User: An arginine sits between a serine and an aspartate in a loop of my target, the iron-sulfur subunit of succinate dehydrogenase from Enterobacteriaceae. What suits the surface around it? I have an 89-residue minibinder to start from.

Target: MGTTRWEKRNIAEAIPIWKEELCTQCNHCVAACPHSAIRAKVVSPEAMEHAPASLHSLDVKSRDMRGQKYVLQVAPEDCTGCNLCVEVCPAKDRQNPEIKAINMMSRP

Starting binder: GMSKYELALAIMRRRLEEIMRFASRPPSEEMFELFMFSLRGYLEHEAYDLLEENGISVDELEDYVLENKEEFKAIFWRMMEATWRKYHQ

Here is the predicted structure of the unmutated complex.
Amino acid sequence: MGTTRWEKRNIAEAIPIWKEELCTQCNHCVAACPHSAIRAKVVSPEAMEHAPASLHSLDVKSRDMRGQKYVLQVAPEDCTGCNLCVEVCPAKDRQNPEIKAINMMSRP
Amino acid sequence: GMSKYELALAIMRRRLEEIMRFASRPPSEEMFELFMFSLRGYLEHEAYDLLEENGISVDELEDYVLENKEEFKAIFWRMMEATWRKYHQ
């Protein structure tokens, strides 16, 4: 009985990984996530100077937020592995349409 | 062809349907701002053919929607509820 808590805490075997170069910033993945595990953030370039080098960002496409950075973050502890974010993502690689801007990838 | 108004509604509905058929709970009040924030990206990459078919550029439609944002926000809430009910009754 002592393992029930870990089984209920969404230890997903695969989680979504953002491939920012394909992303159109549509926010469909954010909107669809039933656990709010995926968040889009708008941050200043100055704030990005203090972020880890591994944090990927894009220039915001919205004209009224020009100059800001778009960051998509996943909280893996909240993810259940349900694939909804991938299902709703419209952004596909032209030559390999199975590859999207967000894809489920095994945890290391 | 469709007017700017009709195109804006059609695109808004398509986006809502793309999400709601998979969603497991009702959308939040923040969804309109998420859609507005991302409008240009969606128009450029996912709706370009529809705009081209109707002779309306991405810039034209984006400007139209932004200039009428409050009106579209009111319409969005009603459309969101209807689309959710379509897939989750």

Model: Each mutant can be compared with the best design so far, initially your starting binder. All structures and binding effects here are computed from modelled interfaces, not measured. Edits are always in the binder.

User: Would the mutant with E18M and S38D be preferred for engaging the target?

Model: No, the starting design is predicted to bind better. The edits remove a negative charge from helix 1 and add one to helix 2. Neither design has a reliable placement on the target, so contacts cannot explain the loss.

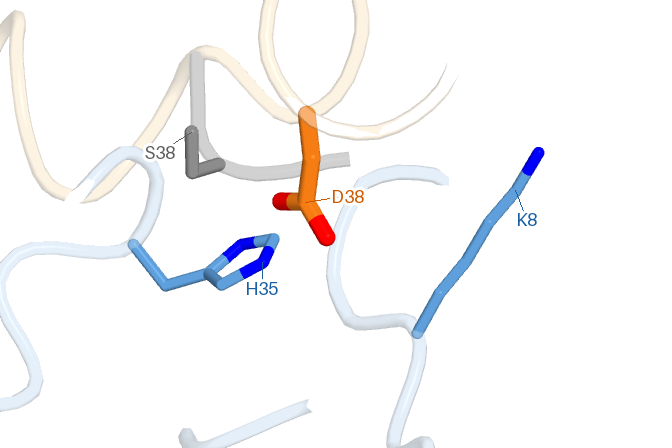
S38D near target K8 and H35, with the old binder laid onto the new pose; the old side chain is gray, the new one orange and target residues blue. Each close-up shows one of several predicted models, with close polar atoms joined by dashes; the description keeps to bonds found in a majority of the models.

User: Is L34V with R40K an upgrade?

Model: No, a predicted downgrade. Both helix 2 edits keep their chemical class while shortening the side chain. Lost reach might matter, but the interface remains uncertain.

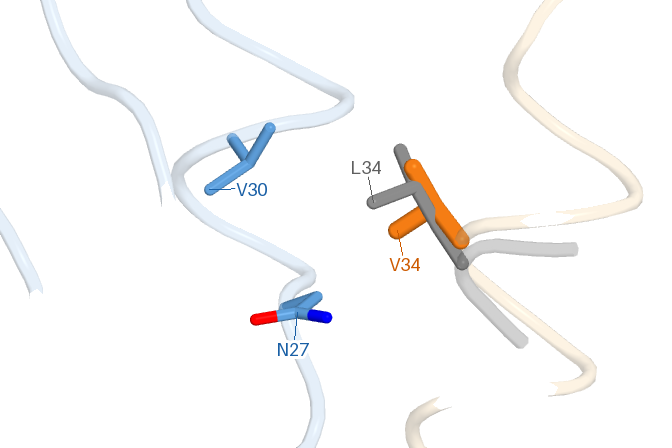
L34V beside target N27 and V30.

User: True or false: I19T with E62Y would favor binding.

Model: False; it is expected to disfavor binding. Helix 1 trades a hydrophobic side chain for a smaller polar one, and helix 3 trades an acid for an aromatic ring. Either could be responsible.

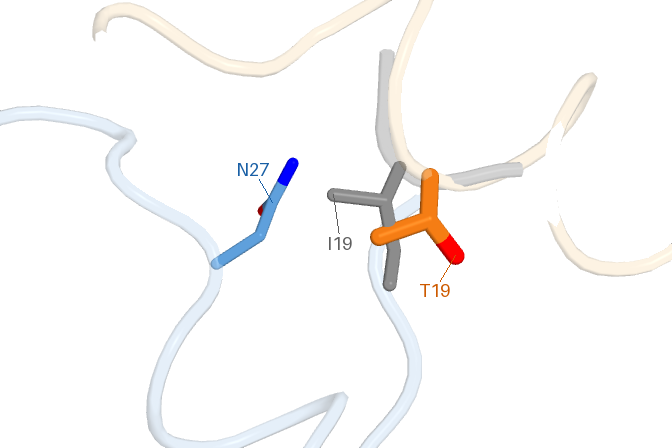
I19T near target N27, with the old binder laid onto the new pose.

User: Characterise the effect of E62R with D63N.

Model: Unfavorable: predicted binding suffers. Neighboring acids on helix 3 become positive and neutral, respectively. Negative charge may be useful there, though no dependable contacts confirm it.

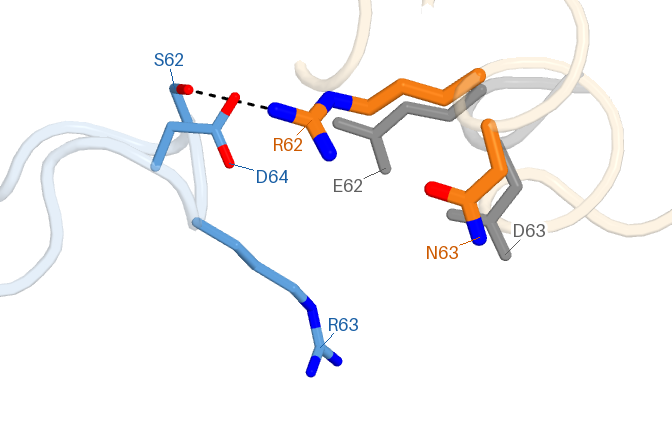
E62R and D63N with target S62, R63 and D64.

User: Is the mutant with F37L and D59F going to bind worse?

Model: Yes, worse, by prediction. It removes an aromatic ring from helix 2 and another acid from helix 3. With the placement unsettled, neither loss can be singled out.

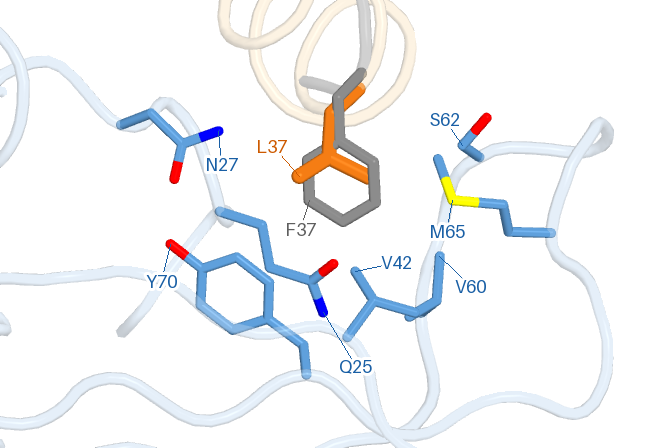
F37L among target N27, V42, M65 and Y70.

User: Is E62A alone a gain-of-affinity edit?

Model: No, it reduces predicted affinity. Alanine generally suits helices, so the likelier cause is losing the glutamate's charge or reach on helix 3.

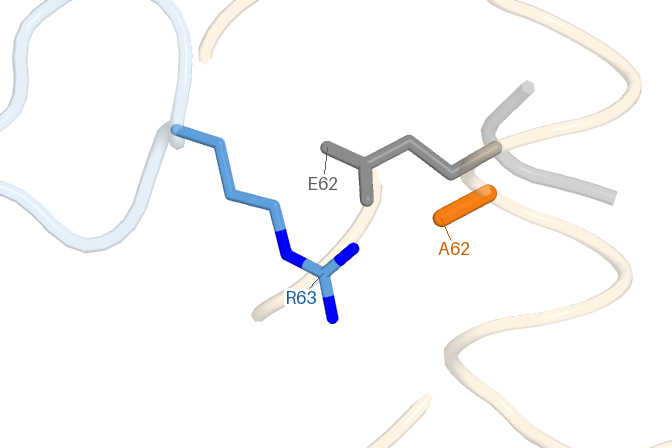
E62A beside target R63.

User: Would H45Q be preferred over the best design so far?

Model: No; neither is predicted to bind better. Glutamine keeps this helix 2 position polar, and the binder still lacks a convincing placement.

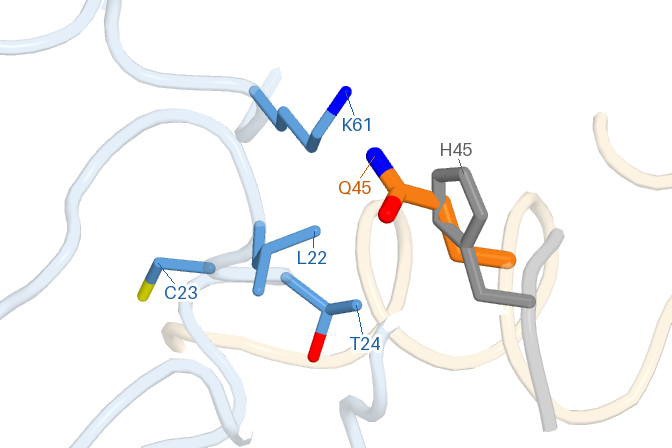
H45Q with target L22, C23, T24 and K61.

User: Is E18D an upgrade?

Model: No, more of a sidegrade in the predictions. The shorter acid on helix 1 just grazes target V88, a hydrophobic side chain with little to offer it. The starting design stays.

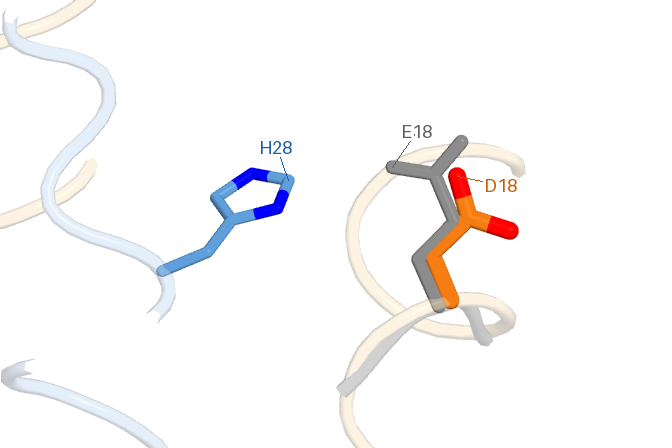
E18D near target H28.

User: True or false: F22Y with E46Q would favor binding.

Model: True, as modelled, and both edits carry forward. Where the starting placement is uncertain, binder Y22 on helix 1 now rests against target E87 and V88. Binder Q46 on helix 2 hydrogen-bonds to target T24 and lies against target P90. A neutral amide may tolerate partial burial better than an acid, but the credit belongs to the pair.

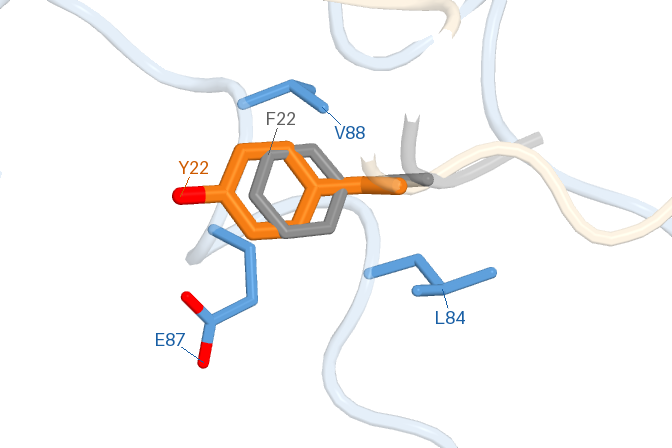
F22Y with target L84, E87 and V88.

User: What is the effect of Q46Y with D59R?

Model: Very unfavorable: computed binding suffers greatly, and the placement becomes unreliable. Beforehand, binder Q46 hydrogen-bonds to target T24, and binder D59 forms a salt bridge with target R63. Arginine probably turns that attraction into repulsion, while tyrosine may be too large for the glutamine's place.

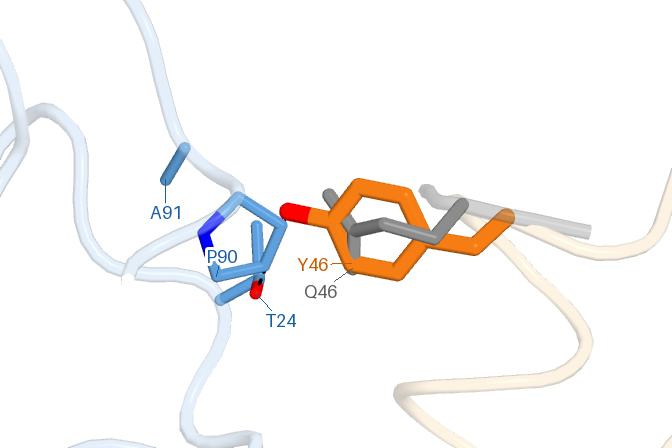
Q46Y with target T24, P90 and A91.

User: Is the mutant with I19R and E62R going to bind worse?

Model: Yes, far worse in the predictions. Binder I19 had been leaning on target H28, and binder E62 pairing with target R63; the mutant has no clear docking position. Plausibly, one arginine puts charge into a close-packed contact and the other repels target R63.

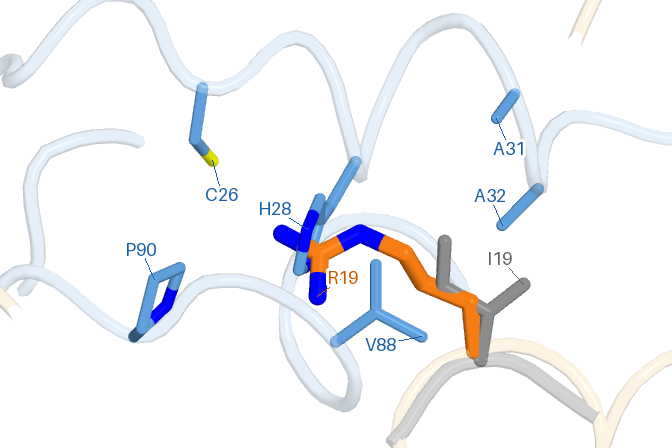
I19R laid onto the earlier design's pose, near target H28, A31, A32 and V88.

User: Does F37I with Q46F gain affinity?

Model: No, predicted affinity falls. Binder F37 nestles among target N27, V42, M65 and Y70, a space that branched isoleucine may fill poorly. Phenylalanine at 46 cannot keep the hydrogen bond to target T24. Both explanations are inferences, since the mutant's contacts are uncertain.

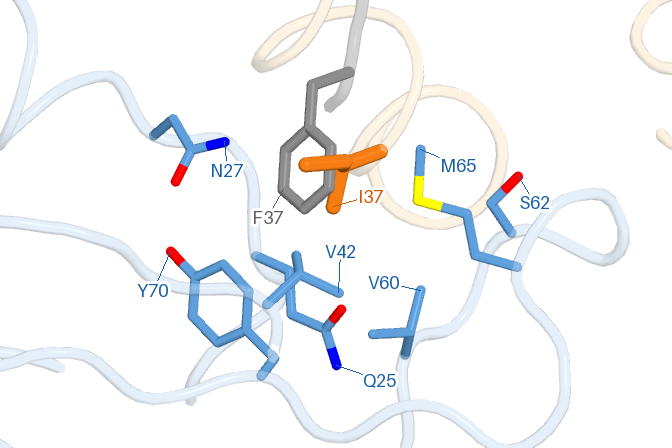
F37I among target N27, V42, M65 and Y70.

User: Would S24P be preferred for engaging the target?

Model: Yes, it is predicted to bind better, and it carries forward. This loop serine only brushes target P34 and L84, and proline makes no lasting contact. Binder R25 also loses its contact with target P34, and binder H45 its hydrogen bond to target K61. Contacts therefore do not explain the gain; proline may stiffen the loop in a useful shape.

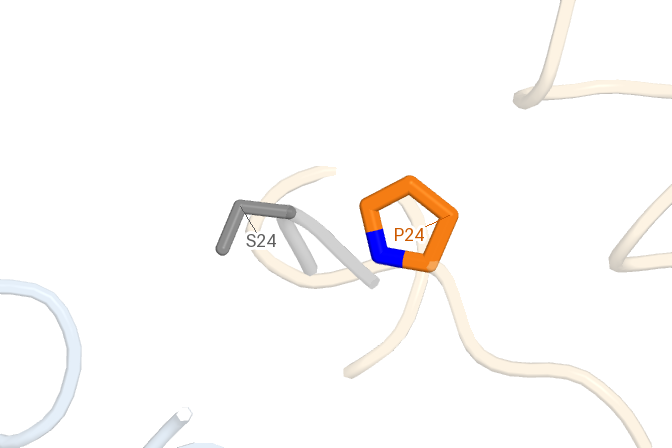
S24P, with the old binder laid onto the new pose and no target residue near enough to draw.

User: Is Y22R with R25F an upgrade?

Model: No, a predicted sidegrade, so neither is kept. Arginine at 22 lies against target E87 and V88, as tyrosine does. Loop position 25 exchanges hydrogen bonds to the backbone of target A31 and C33 for packing against target A32. Binder R15 gains packing with target H28, and binder H45 regains its bond to target K61, so the changes may cancel.

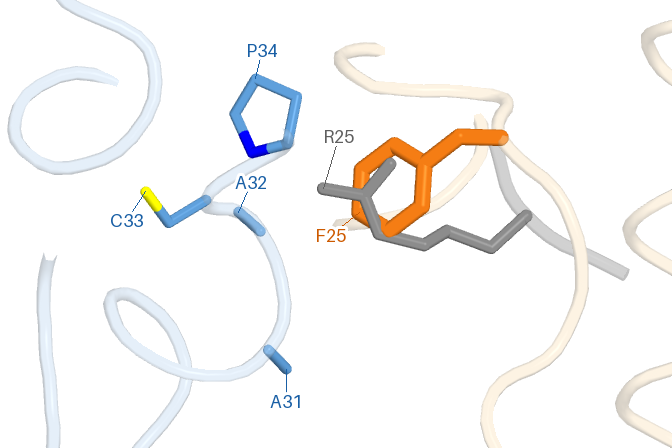
R25F with target A31, A32, C33 and P34.

User: True or false: F37N would favor binding.

Model: False; it strongly disfavors modelled binding. The ring's fit among target N27, V42, M65 and Y70 gives way to an uncertain placement of the whole binder. This edit isolates position 37, and suggests that a small polar amide cannot cover that largely hydrophobic patch.

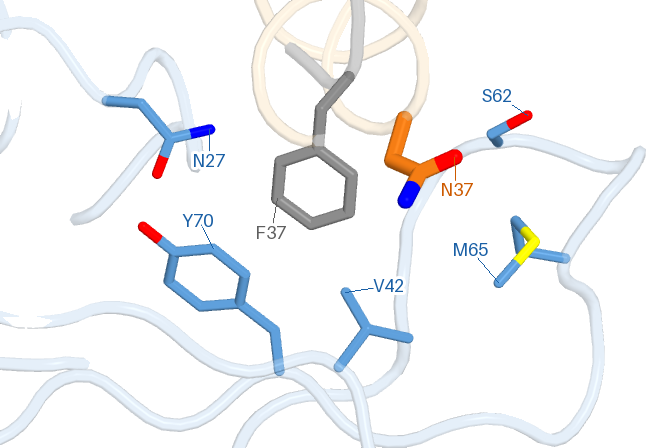
F37N among target N27, V42, M65 and Y70.

User: Characterise the effect of R15A with L34F.

Model: Neutral: expected binding is about the same, and neither is kept. Alanine on helix 1 gives up hydrogen bonds to target H28 and the backbone of target C26. Position 34 stays against target N27, adding a backbone hydrogen bond to it, and swaps target V30 and A31 for A40. Elsewhere, gains such as a salt bridge from binder K69 to target D64 may offset losses such as binder R40's contact with target R63.

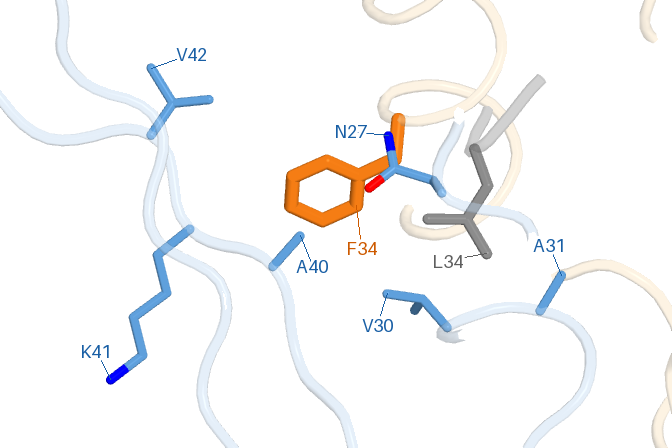
L34F with target N27, V30, A31 and A40.

User: Is the mutant with E62P and L66F going to bind worse?

Model: Yes, far worse, by prediction, and its placement is unresolved. Proline removes the acid that pairs with target R63 and may distort helix 3. Binder L66 only skims target D64, though a bulkier ring there could contribute too.

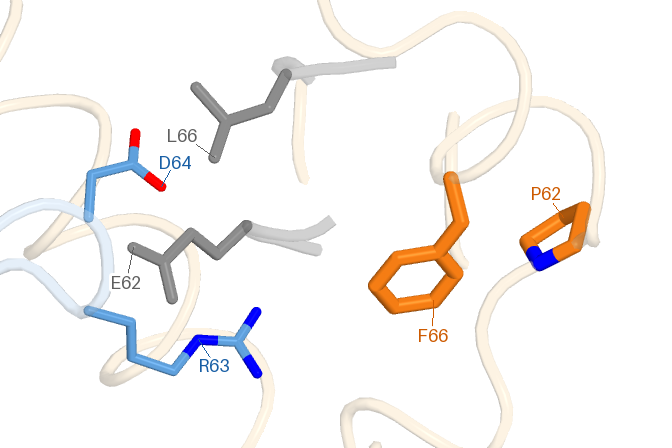
E62P and L66F laid onto the earlier design's pose, beside target R63 and D64.

User: Does S38G with Q46H gain affinity?

Model: Yes, predicted affinity improves greatly, and both carry forward. Binder Q46 by now only rests on target P90, whereas histidine hydrogen-bonds to target T24 and fits against the target's T24, P90 and A91. Glycine at 38 gives up serine's hydrogen bond to the backbone of target C26, leaving only light contact. Its small size may let helix 2 settle closer: binder L34 gains a backbone hydrogen bond to target N27, and binder Y42 meets target C26. Neither edit's share is isolated.

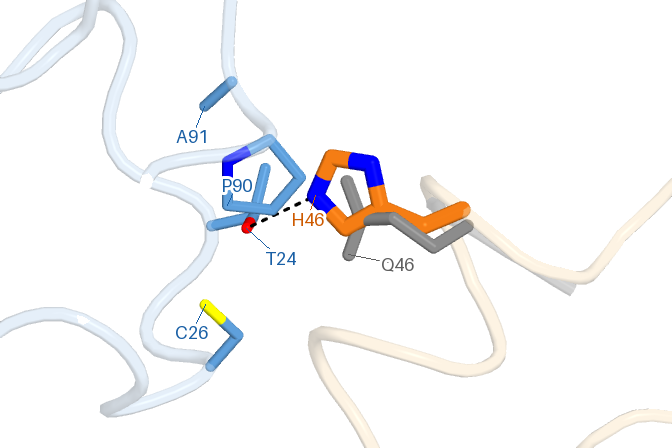
Q46H with target T24, C26, P90 and A91.

User: Would I19V with E81L be preferred over the best design so far?

Model: No; neither design is predicted to bind better, so these edits are left out. Valine keeps isoleucine's contacts with target H28, A31 and A32, and position 81 on helix 3 has no persistent target contact either way. Binder R25 picks up target P34, and binder F35 target H28, without evident benefit.

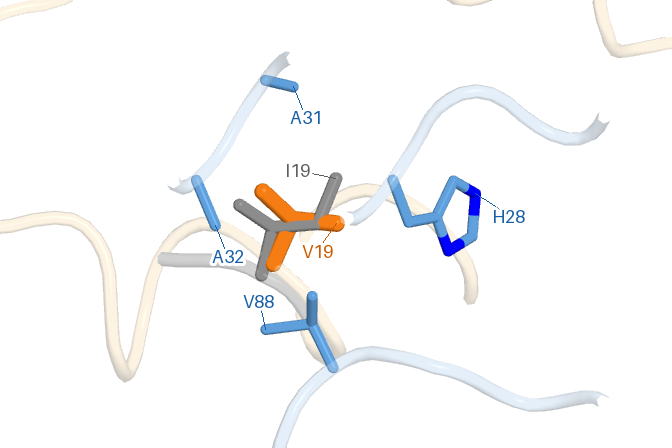
I19V with target H28, A31, A32 and V88.

User: Which design is best overall, and what does this target want?

Model: The best carries F22Y, S24P, S38G and E46H, the last by way of glutamine. It is predicted to bind far better than the start, with a confidently modelled interface.

Final binder: GMSKYELALAIMRRRLEEIMRYAPRPPSEEMFELFMFGLRGYLEHHAYDLLEENGISVDELEDYVLENKEEFKAIFWRMMEATWRKYHQ

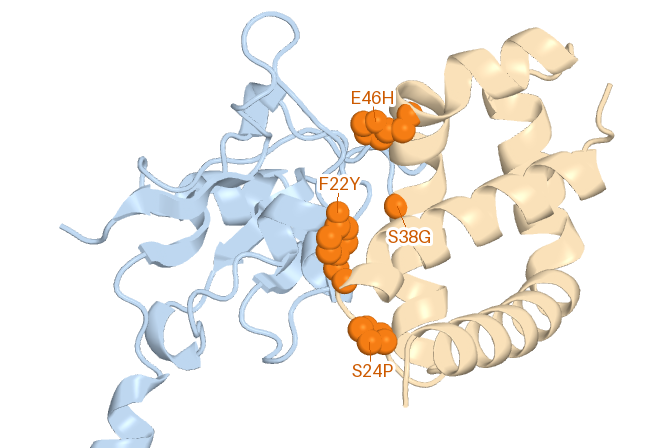
The final complex, with the target pale blue, the binder pale orange and side chains that differ from the start as orange spheres.

The predictions favor acids at binder positions 59, 62 and 63, all forming salt bridges with the loop arginine, target R63. They also favor a large hydrophobic ring at 37, against target V42, M65 and Y70. Single edits support positions 37 and 62 most directly.

At binder 46, they favor a moderately sized hydrogen-bonding side chain beside target T24 and P90, best of all histidine accompanied by glycine at 38. Proline suits the loop at 24, and either isoleucine or valine suits 19. Position 22 reaches target E87 and V88 with tyrosine or arginine. Binder R15, R25 and L34 line the interface too, but appear replaceable when other contacts compensate.

The predictions argue against removing or reversing those helix 3 acids, putting proline among them, or shrinking binder F37. Arginine or threonine at 19 and phenylalanine or tyrosine at 46 also look best avoided, although each appears only alongside another edit.